# Shaping a minibinder to the thioredoxin domain of CDSP32

An isoleucine sits in a loop of the thioredoxin domain of CDSP32, a chloroplast protein from Arabidopsis thaliana, offering a greasy handhold near a patch of acidic side chains. An 87-residue minibinder is designed against this surface. All structures and effects on binding here are computed, not measured.

Target sequence: HEEEGIEPDQLMGDVLYYGDNHSAVVQLHGRPDVEKLIDENRTGGKLIVLDVGLKHCGPCVKVYPTVLKLSRSMSETVVFARMNGDENDSCMEFLKDMNVIEVPTFLFIRDGEIRGRYVGSGKGELIGEILRYSGV

Starting binder: QKELTKEERIAEFRELLIELIQILKEDAEDGIDYSHYPFDLLKESKKELAKVEAGEKSSNSARFRLYLIYARIKKRRKREAAAAAAQ

The predicted pose of the binder on its target:
Amino acid sequence: HEEEGIEPDQLMGDVLYYGDNHSAVVQLHGRPDVEKLIDENRTGGKLIVLDVGLKHCGPCVKVYPTVLKLSRSMSETVVFARMNGDENDSCMEFLKDMNVIEVPTFLFIRDGEIRGRYVGSGKGELIGEILRYSGV
Amino acid sequence: QKELTKEERIAEFRELLIELIQILKEDAEDGIDYSHYPFDLLKESKKELAKVEAGEKSSNSARFRLYLIYARIKKRRKREAAAAAAQ
């Protein structure tokens, strides 16, 4: 596992909430933020990958370095976003509405529609699903 | 329709806790063990229900953790019911 340019505080389990240091990944704090992001990308053909987790989630922390790396390398075709489902009521209601019962869950959104999801923290599986939904 | 009000969210969580507590008691009678959790799930659920009934606020982490546990238990029980019906 090689992580160029990633500081230790970006990999700590409790620092997923500290997303301001992760500028390539859009931090979402409620349903209005999700709706805004979807609207901003309704045209243009970019895939949104929404990483849904919790503040304290080992698998979420373990996969996040891959999310960060991909957010920088795929920025022309994919928009990466992150939400902590237990941050506030709006986040919790969004996750309930999406029937998220395991974390992390990655929602794949394109052209204003949720196209699918990946439940898990497997690096290779995540990359494969991103490529499939982005039409590569 | 309108978004859920604060009162409706509280009622939803209350009903979840009541059902979860009942499921945990039934599972205990059937020998289903939840000791793999790092806390006493039944005791924690009862504690949160007591808070809701007293008008006290549960932490976001407690609420969502119990929601996830409840959702997974319900999924397991649905799967088991479907399997039993297929026999």

The binder's third helix lies across the site, with F64 against target L54, M92 and L95, Y67 against target K96, and L68, A71 and R72 at that isoleucine, target I101. From the first helix, R9 and E12 form salt bridges with target D89 and K96. Residues belong to the binder unless assigned to the target.

## L4→I, E12→L, Y67→A and K75→R

The design bearing these mutations is predicted to engage the target far less tightly than the starting binder. It has no reliable pose. Y67→A removes the ring resting on target K96, and E12→L removes the charge paired with it, but neither can be singled out. The starting binder stays.

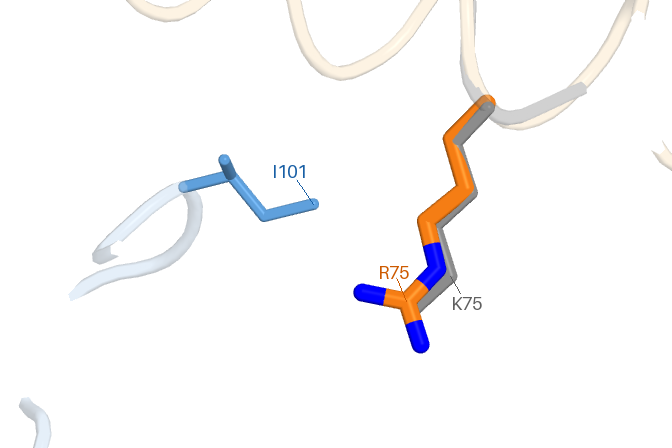
K75→R near target I101, laid onto the earlier pose, with the old side chain gray, the new one orange and target residues blue. Each close-up shows one of several predicted models, with close polar atoms joined by dashes; the discussion ignores those that don't recur across predictions.

## L4→R, R9→K, R63→K and L68→Y

The model says these mutations greatly weaken the interface, and it cannot place the binder with confidence. Lysines keep the charge facing target D89, though with less reach than arginines, while tyrosine may crowd target I101. The cause is unresolved, and the set is dropped.

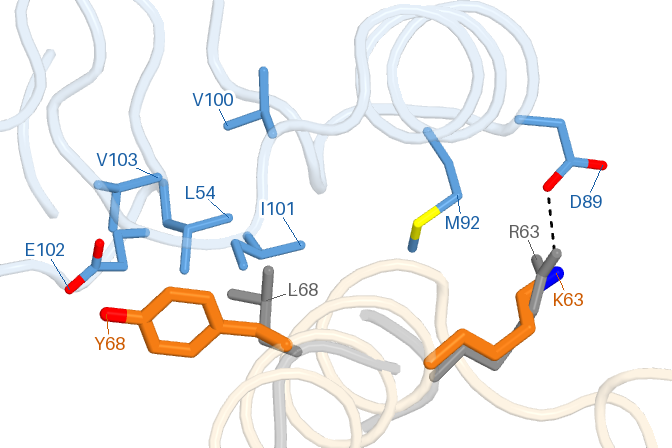
L68→Y and R63→K with target D89, M92 and I101.

## F64→L and L68→M

With this pair, predicted binding improves greatly. L64 gives up target L95 but keeps the ring's other contacts, on target L54, G85, D86 and M92. M68 extends beyond target I101 to target L54 and V103, and R72 now packs on target E102. A smaller side chain beside a longer, flexible one plausibly fits this nonpolar surface better. Both mutations are carried forward.

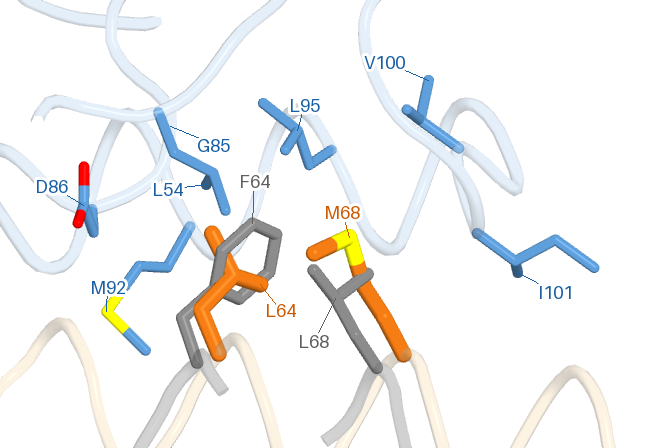
F64→L and L68→M with target L54, M92 and I101.

## E12→I and R65→F

For this design, the computed verdict is a much impaired binder. No dependable pose emerges. Isoleucine cannot pair with target K96 as E12 does, and R65 has no steady target contact to lose, so the contacts explain little. Neither mutation is kept.

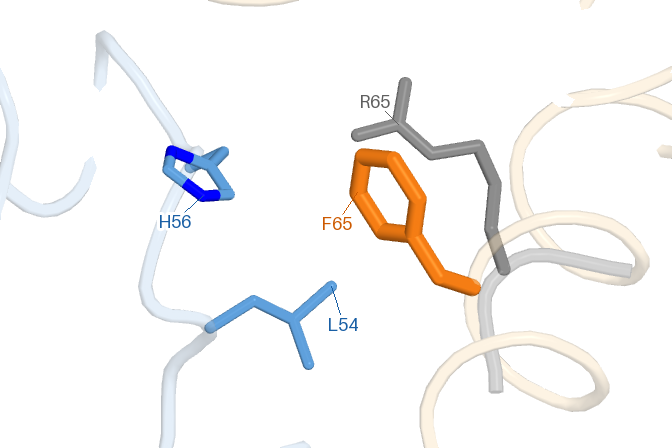
R65→F near target L54 and H56.

## E12→K and K75→Q

This design is predicted to be a far weaker binder than the best design so far. K12 loses the salt bridge to target K96, while Q75 grazes target I101 just as lysine does. Repulsion between K12 and target K96 is possible, though unproven. The pair is discarded.

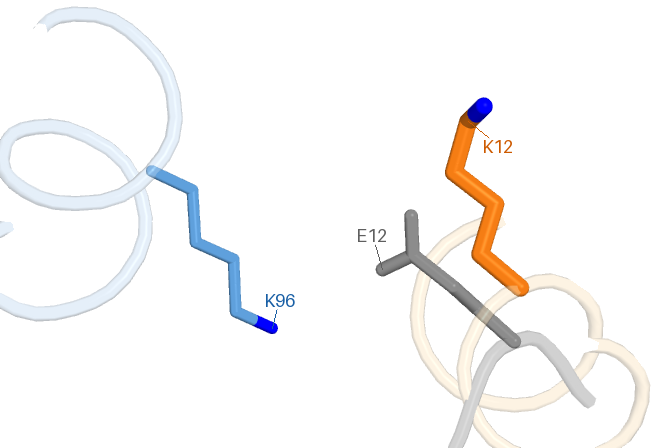
E12→K near target K96.

## N60→T and Y67→W

These mutations are favorable for predicted binding. T60 loses asparagine's hydrogen bond to the backbone of target E87, but keeps target D86 and M92 and adds target N88. W67 spreads from target K96 onto target N99, V100 and I101. Its broad ring probably covers the loop better than tyrosine, although the credit is shared. This becomes the best design so far.

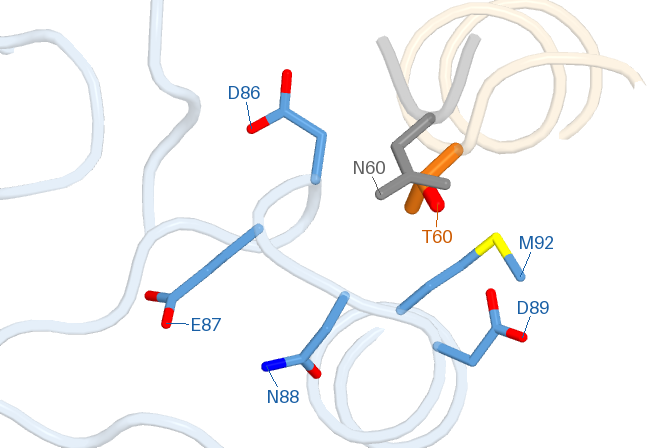
N60→T with target D86, E87, N88 and M92.

## E12→H and R63→Q

The binder bearing these mutations is expected to engage the target about as tightly as the best design so far. Salt bridges to target K96 and D89 both disappear, though Q63 still packs on target M92. Exposed ion pairs compete with water and often contribute little; losing E12 also removes a like charge near target E93. Neither mutation is adopted.

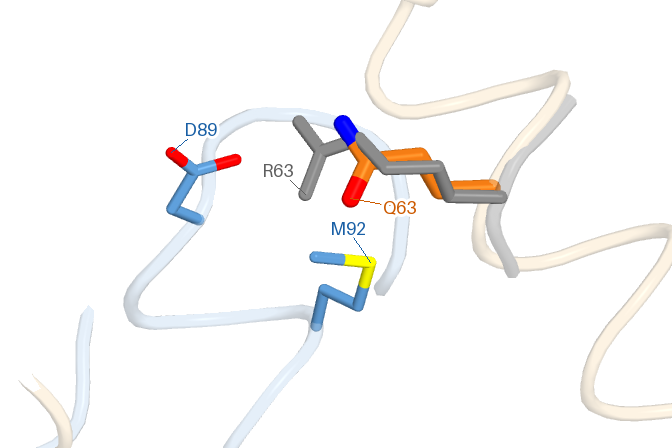
R63→Q with target D89 and M92.

## W67→Y and M68→R

The model says this pair sharply weakens the interface, leaving the pose uncertain. Tyrosine offers less surface to the target loop, and arginine brings a charge where methionine lies against target I101 and V103. Burying that charge would probably be costly. W67 and M68 stay.

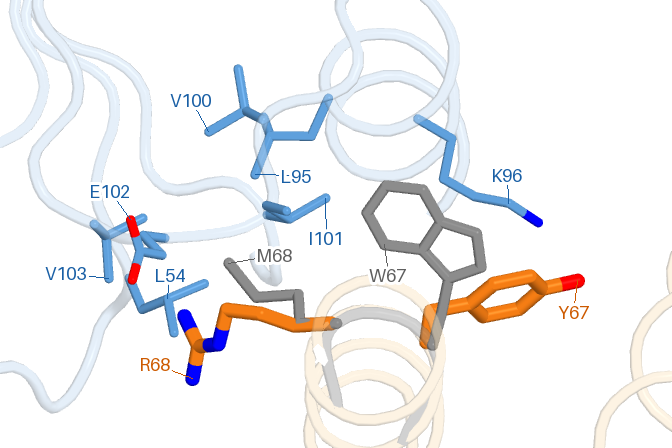
M68→R and W67→Y laid onto the earlier pose, with target K96, I101 and V103.

## E12→F and S61→R

With these mutations, predicted binding suffers badly. S61 hydrogen-bonds to target D86, whereas R61 packs on target H56 instead. F12 makes no steady contact, and R9 loses its salt bridge to target D89. A small hydroxyl may suit the space beside target D86 better than a long cation. The pair is set aside.

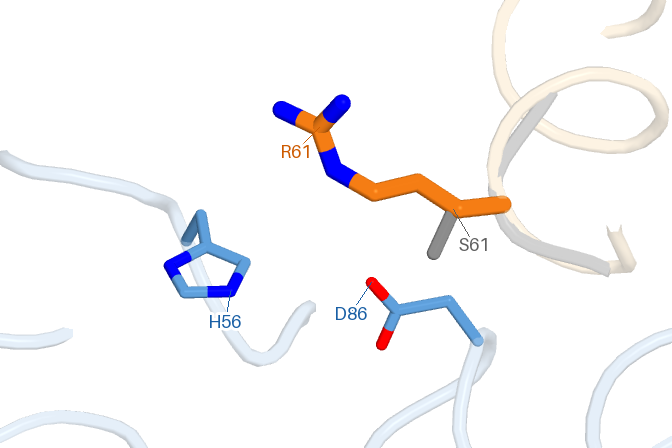
S61→R with target H56 and D86.

## R72→P and K75→A

Here the computed verdict is an impaired binder. P72 still touches target I101 but loses arginine's hydrogen bond to that residue's backbone and its packing on target E102. A71 and position 75 also lose touch with target I101. Proline tends to distort helices, which may loosen this end of the interface. Neither mutation is kept.

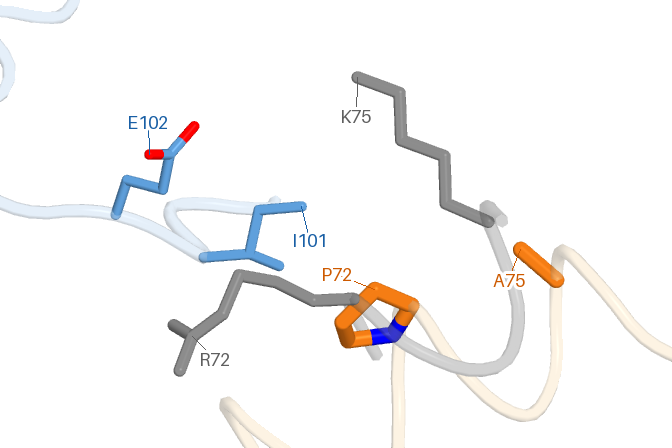
R72→P and K75→A with target I101 and E102.

## E12→K, L64→V, M68→A and R72→E

This design is predicted to bind far more weakly than the best design so far. No convincing pose is found. Valine and alanine shorten the side chains reaching target M92 and V103, while E72 would bring a negative charge toward target E102. Any of these, or the charge reversal at 12, could contribute. All are dropped.

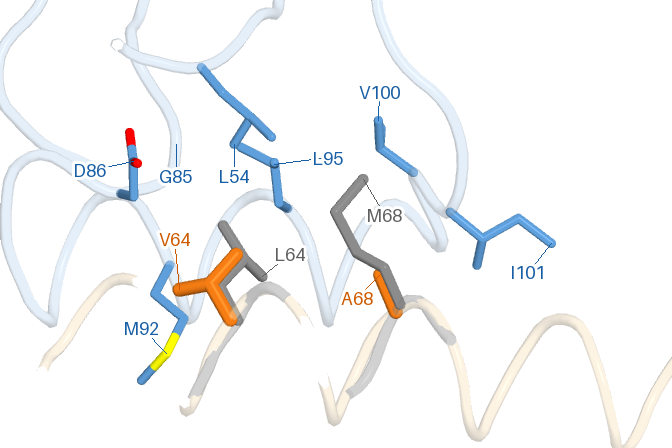
L64→V and M68→A laid onto the earlier pose, with target L54, M92 and I101.

## R9→S and R63→A

These mutations are roughly neutral for predicted binding. Both arginines' salt bridges to target D89 vanish, and the short replacements only brush target E93 and M92. However, binder K57 now pairs with target D89, suggesting that a neighboring cation can stand in. The best design so far is unchanged.

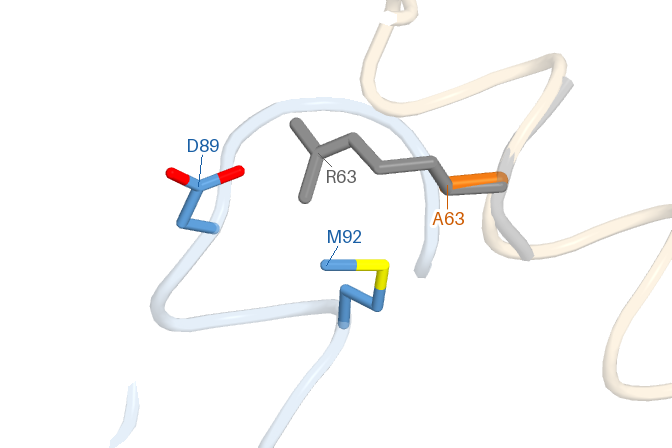
R63→A with target D89 and M92.

## R63→M and W67→M

The binder bearing these methionines is predicted to engage the target far less tightly than the best design so far. Its placement is unreliable. Since position 63 tolerates glutamine and alanine in other designs, suspicion falls on losing the broad ring over target K96 through I101. The pair is discarded.

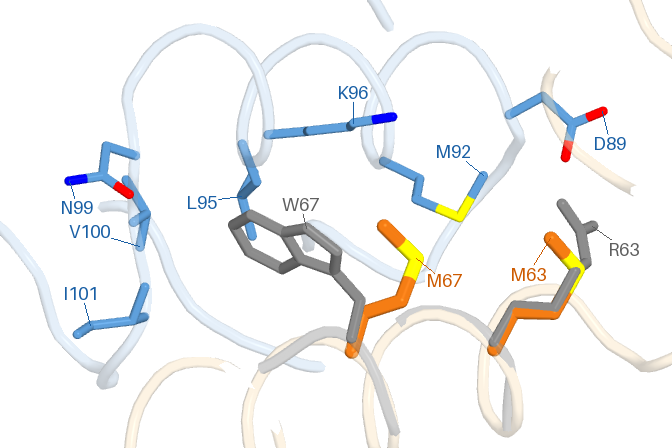
W67→M and R63→M with target D89, M92, K96 and I101.

## M68→L and A71→N

The model says these mutations weaken the interface considerably. L68 keeps target I101 and touches target L54, but misses target E102 and V103. N71 puts a polar amide against target I101, where alanine offers a methyl group. Shorter reach and poorer chemical matching may both count, despite a new contact between W67 and target L95. M68 and A71 stay.

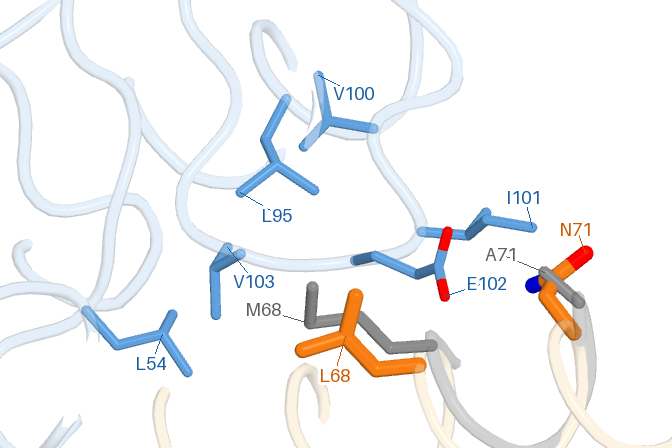
M68→L and A71→N with target L54, I101 and V103.

## L4→K, K6→E, E48→N and S58→V

With this set, predicted binding improves. L4 has no steady contact by this stage, whereas K4 packs on target E93 and forms a salt bridge with it. The other mutated positions make no steady contact before or after, so K4 is the likeliest contributor, though it is not tested alone. The gain comes even as E12 loses its bridge to target K96. The whole set is carried forward.

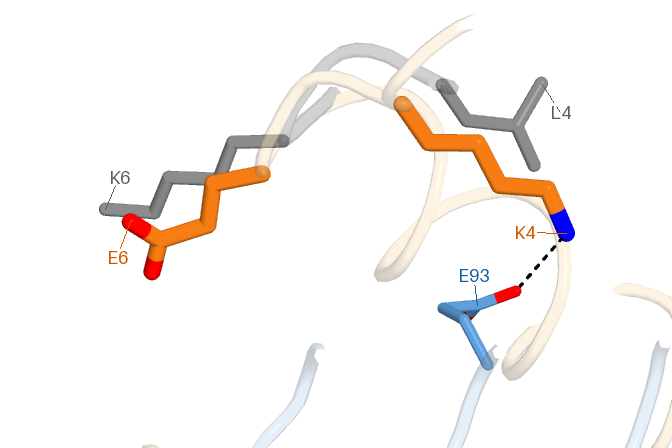
L4→K and K6→E with target E93.

## R63→Y and M68→K

For this pair, the computed verdict is a severely impaired binder. The model settles on no trustworthy pose. Tyrosine gives up the bridge to target D89, a loss tolerated earlier, and adds bulk beside target M92. Lysine, like arginine before it, would bring charge to target I101 and V103, the more likely problem. Both are dropped.

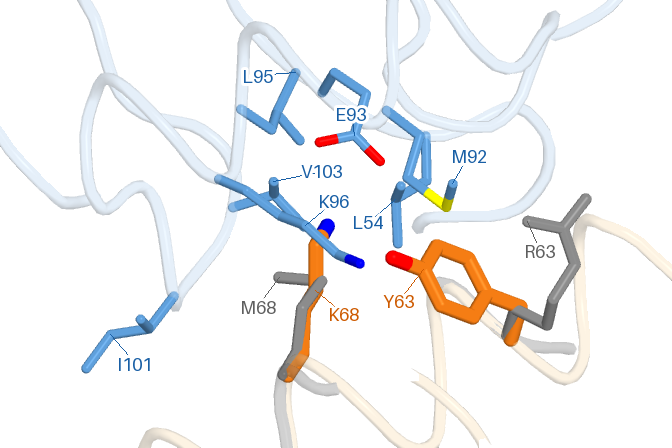
M68→K and R63→Y laid onto the earlier pose, with target M92, I101 and V103.

## Q1→F and R9→E

This design is predicted to be a weaker binder than the best design so far. F1 gains packing on target R31, P32 and E35, but E9 replaces a salt bridge with a like charge near target D89 and E93. Given the earlier result with serine, repulsion seems to matter more than the missing arginine. Neither mutation is kept.

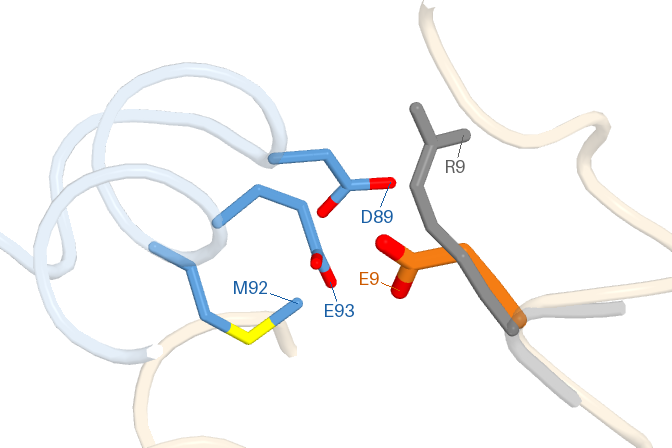
R9→E with target D89, M92 and E93.

## K4→E and L64→S

These mutations are unfavorable for predicted binding. E4 turns attraction to target E93 into likely repulsion. S64 keeps target D86 but no longer reaches target G85 or M92, and R65 loses a hydrogen bond to the backbone of target H56. W67 and M68 gain target L95, and E12 regains target K96, apparently without compensating. K4 and L64 stay.

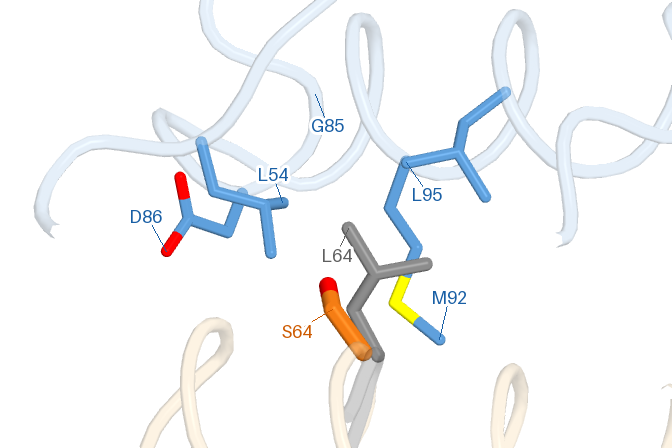
L64→S with target G85, D86 and M92.

## The resulting binder

The best design overall carries L4→K, K6→E, E48→N, S58→V, N60→T, F64→L, Y67→W and L68→M. It has a confidently modelled interface and is predicted to bind far better than the starting binder.

Final binder: QKEKTEEERIAEFRELLIELIQILKEDAEDGIDYSHYPFDLLKESKKNLAKVEAGEKVSTSARLRLWMIYARIKKRRKREAAAAAAQ

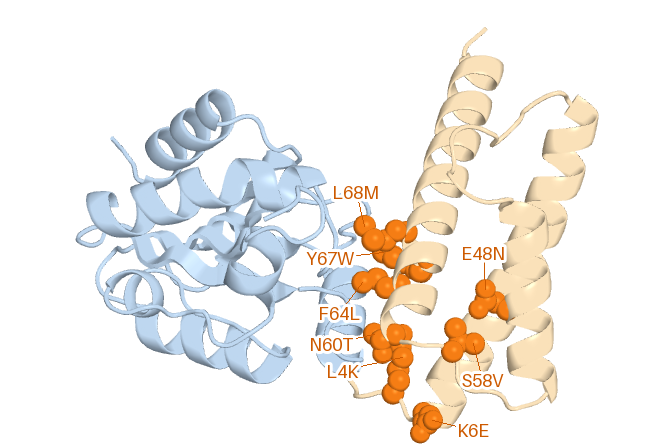
The final complex, with the target pale blue, the binder pale orange and side chains that differ from the start as orange spheres.

## What this target wants

The predictions favor a nonpolar face on the binder's third helix: leucine at 64 against target M92, a broad tryptophan at 67 over target K96 through I101, flexible methionine at 68 reaching target V103, and small alanine at 71. Around it, they favor short hydroxyl side chains at 60 and 61 beside target D86, and arginine at 72 bonding to the backbone of target I101.

Near target D89 and E93, they favor positive charge, as at 4, 9 and 63, though individual salt bridges appear replaceable. Position 12 is less clear: its bridge seems dispensable, yet most designs that mutate it fare poorly.

The predictions argue against acids at 4 and 9, charge at 68, smaller replacements for L64, W67 or M68, bulk at 61 and proline at 72. Because every design combines mutations, each of these preferences remains an inference.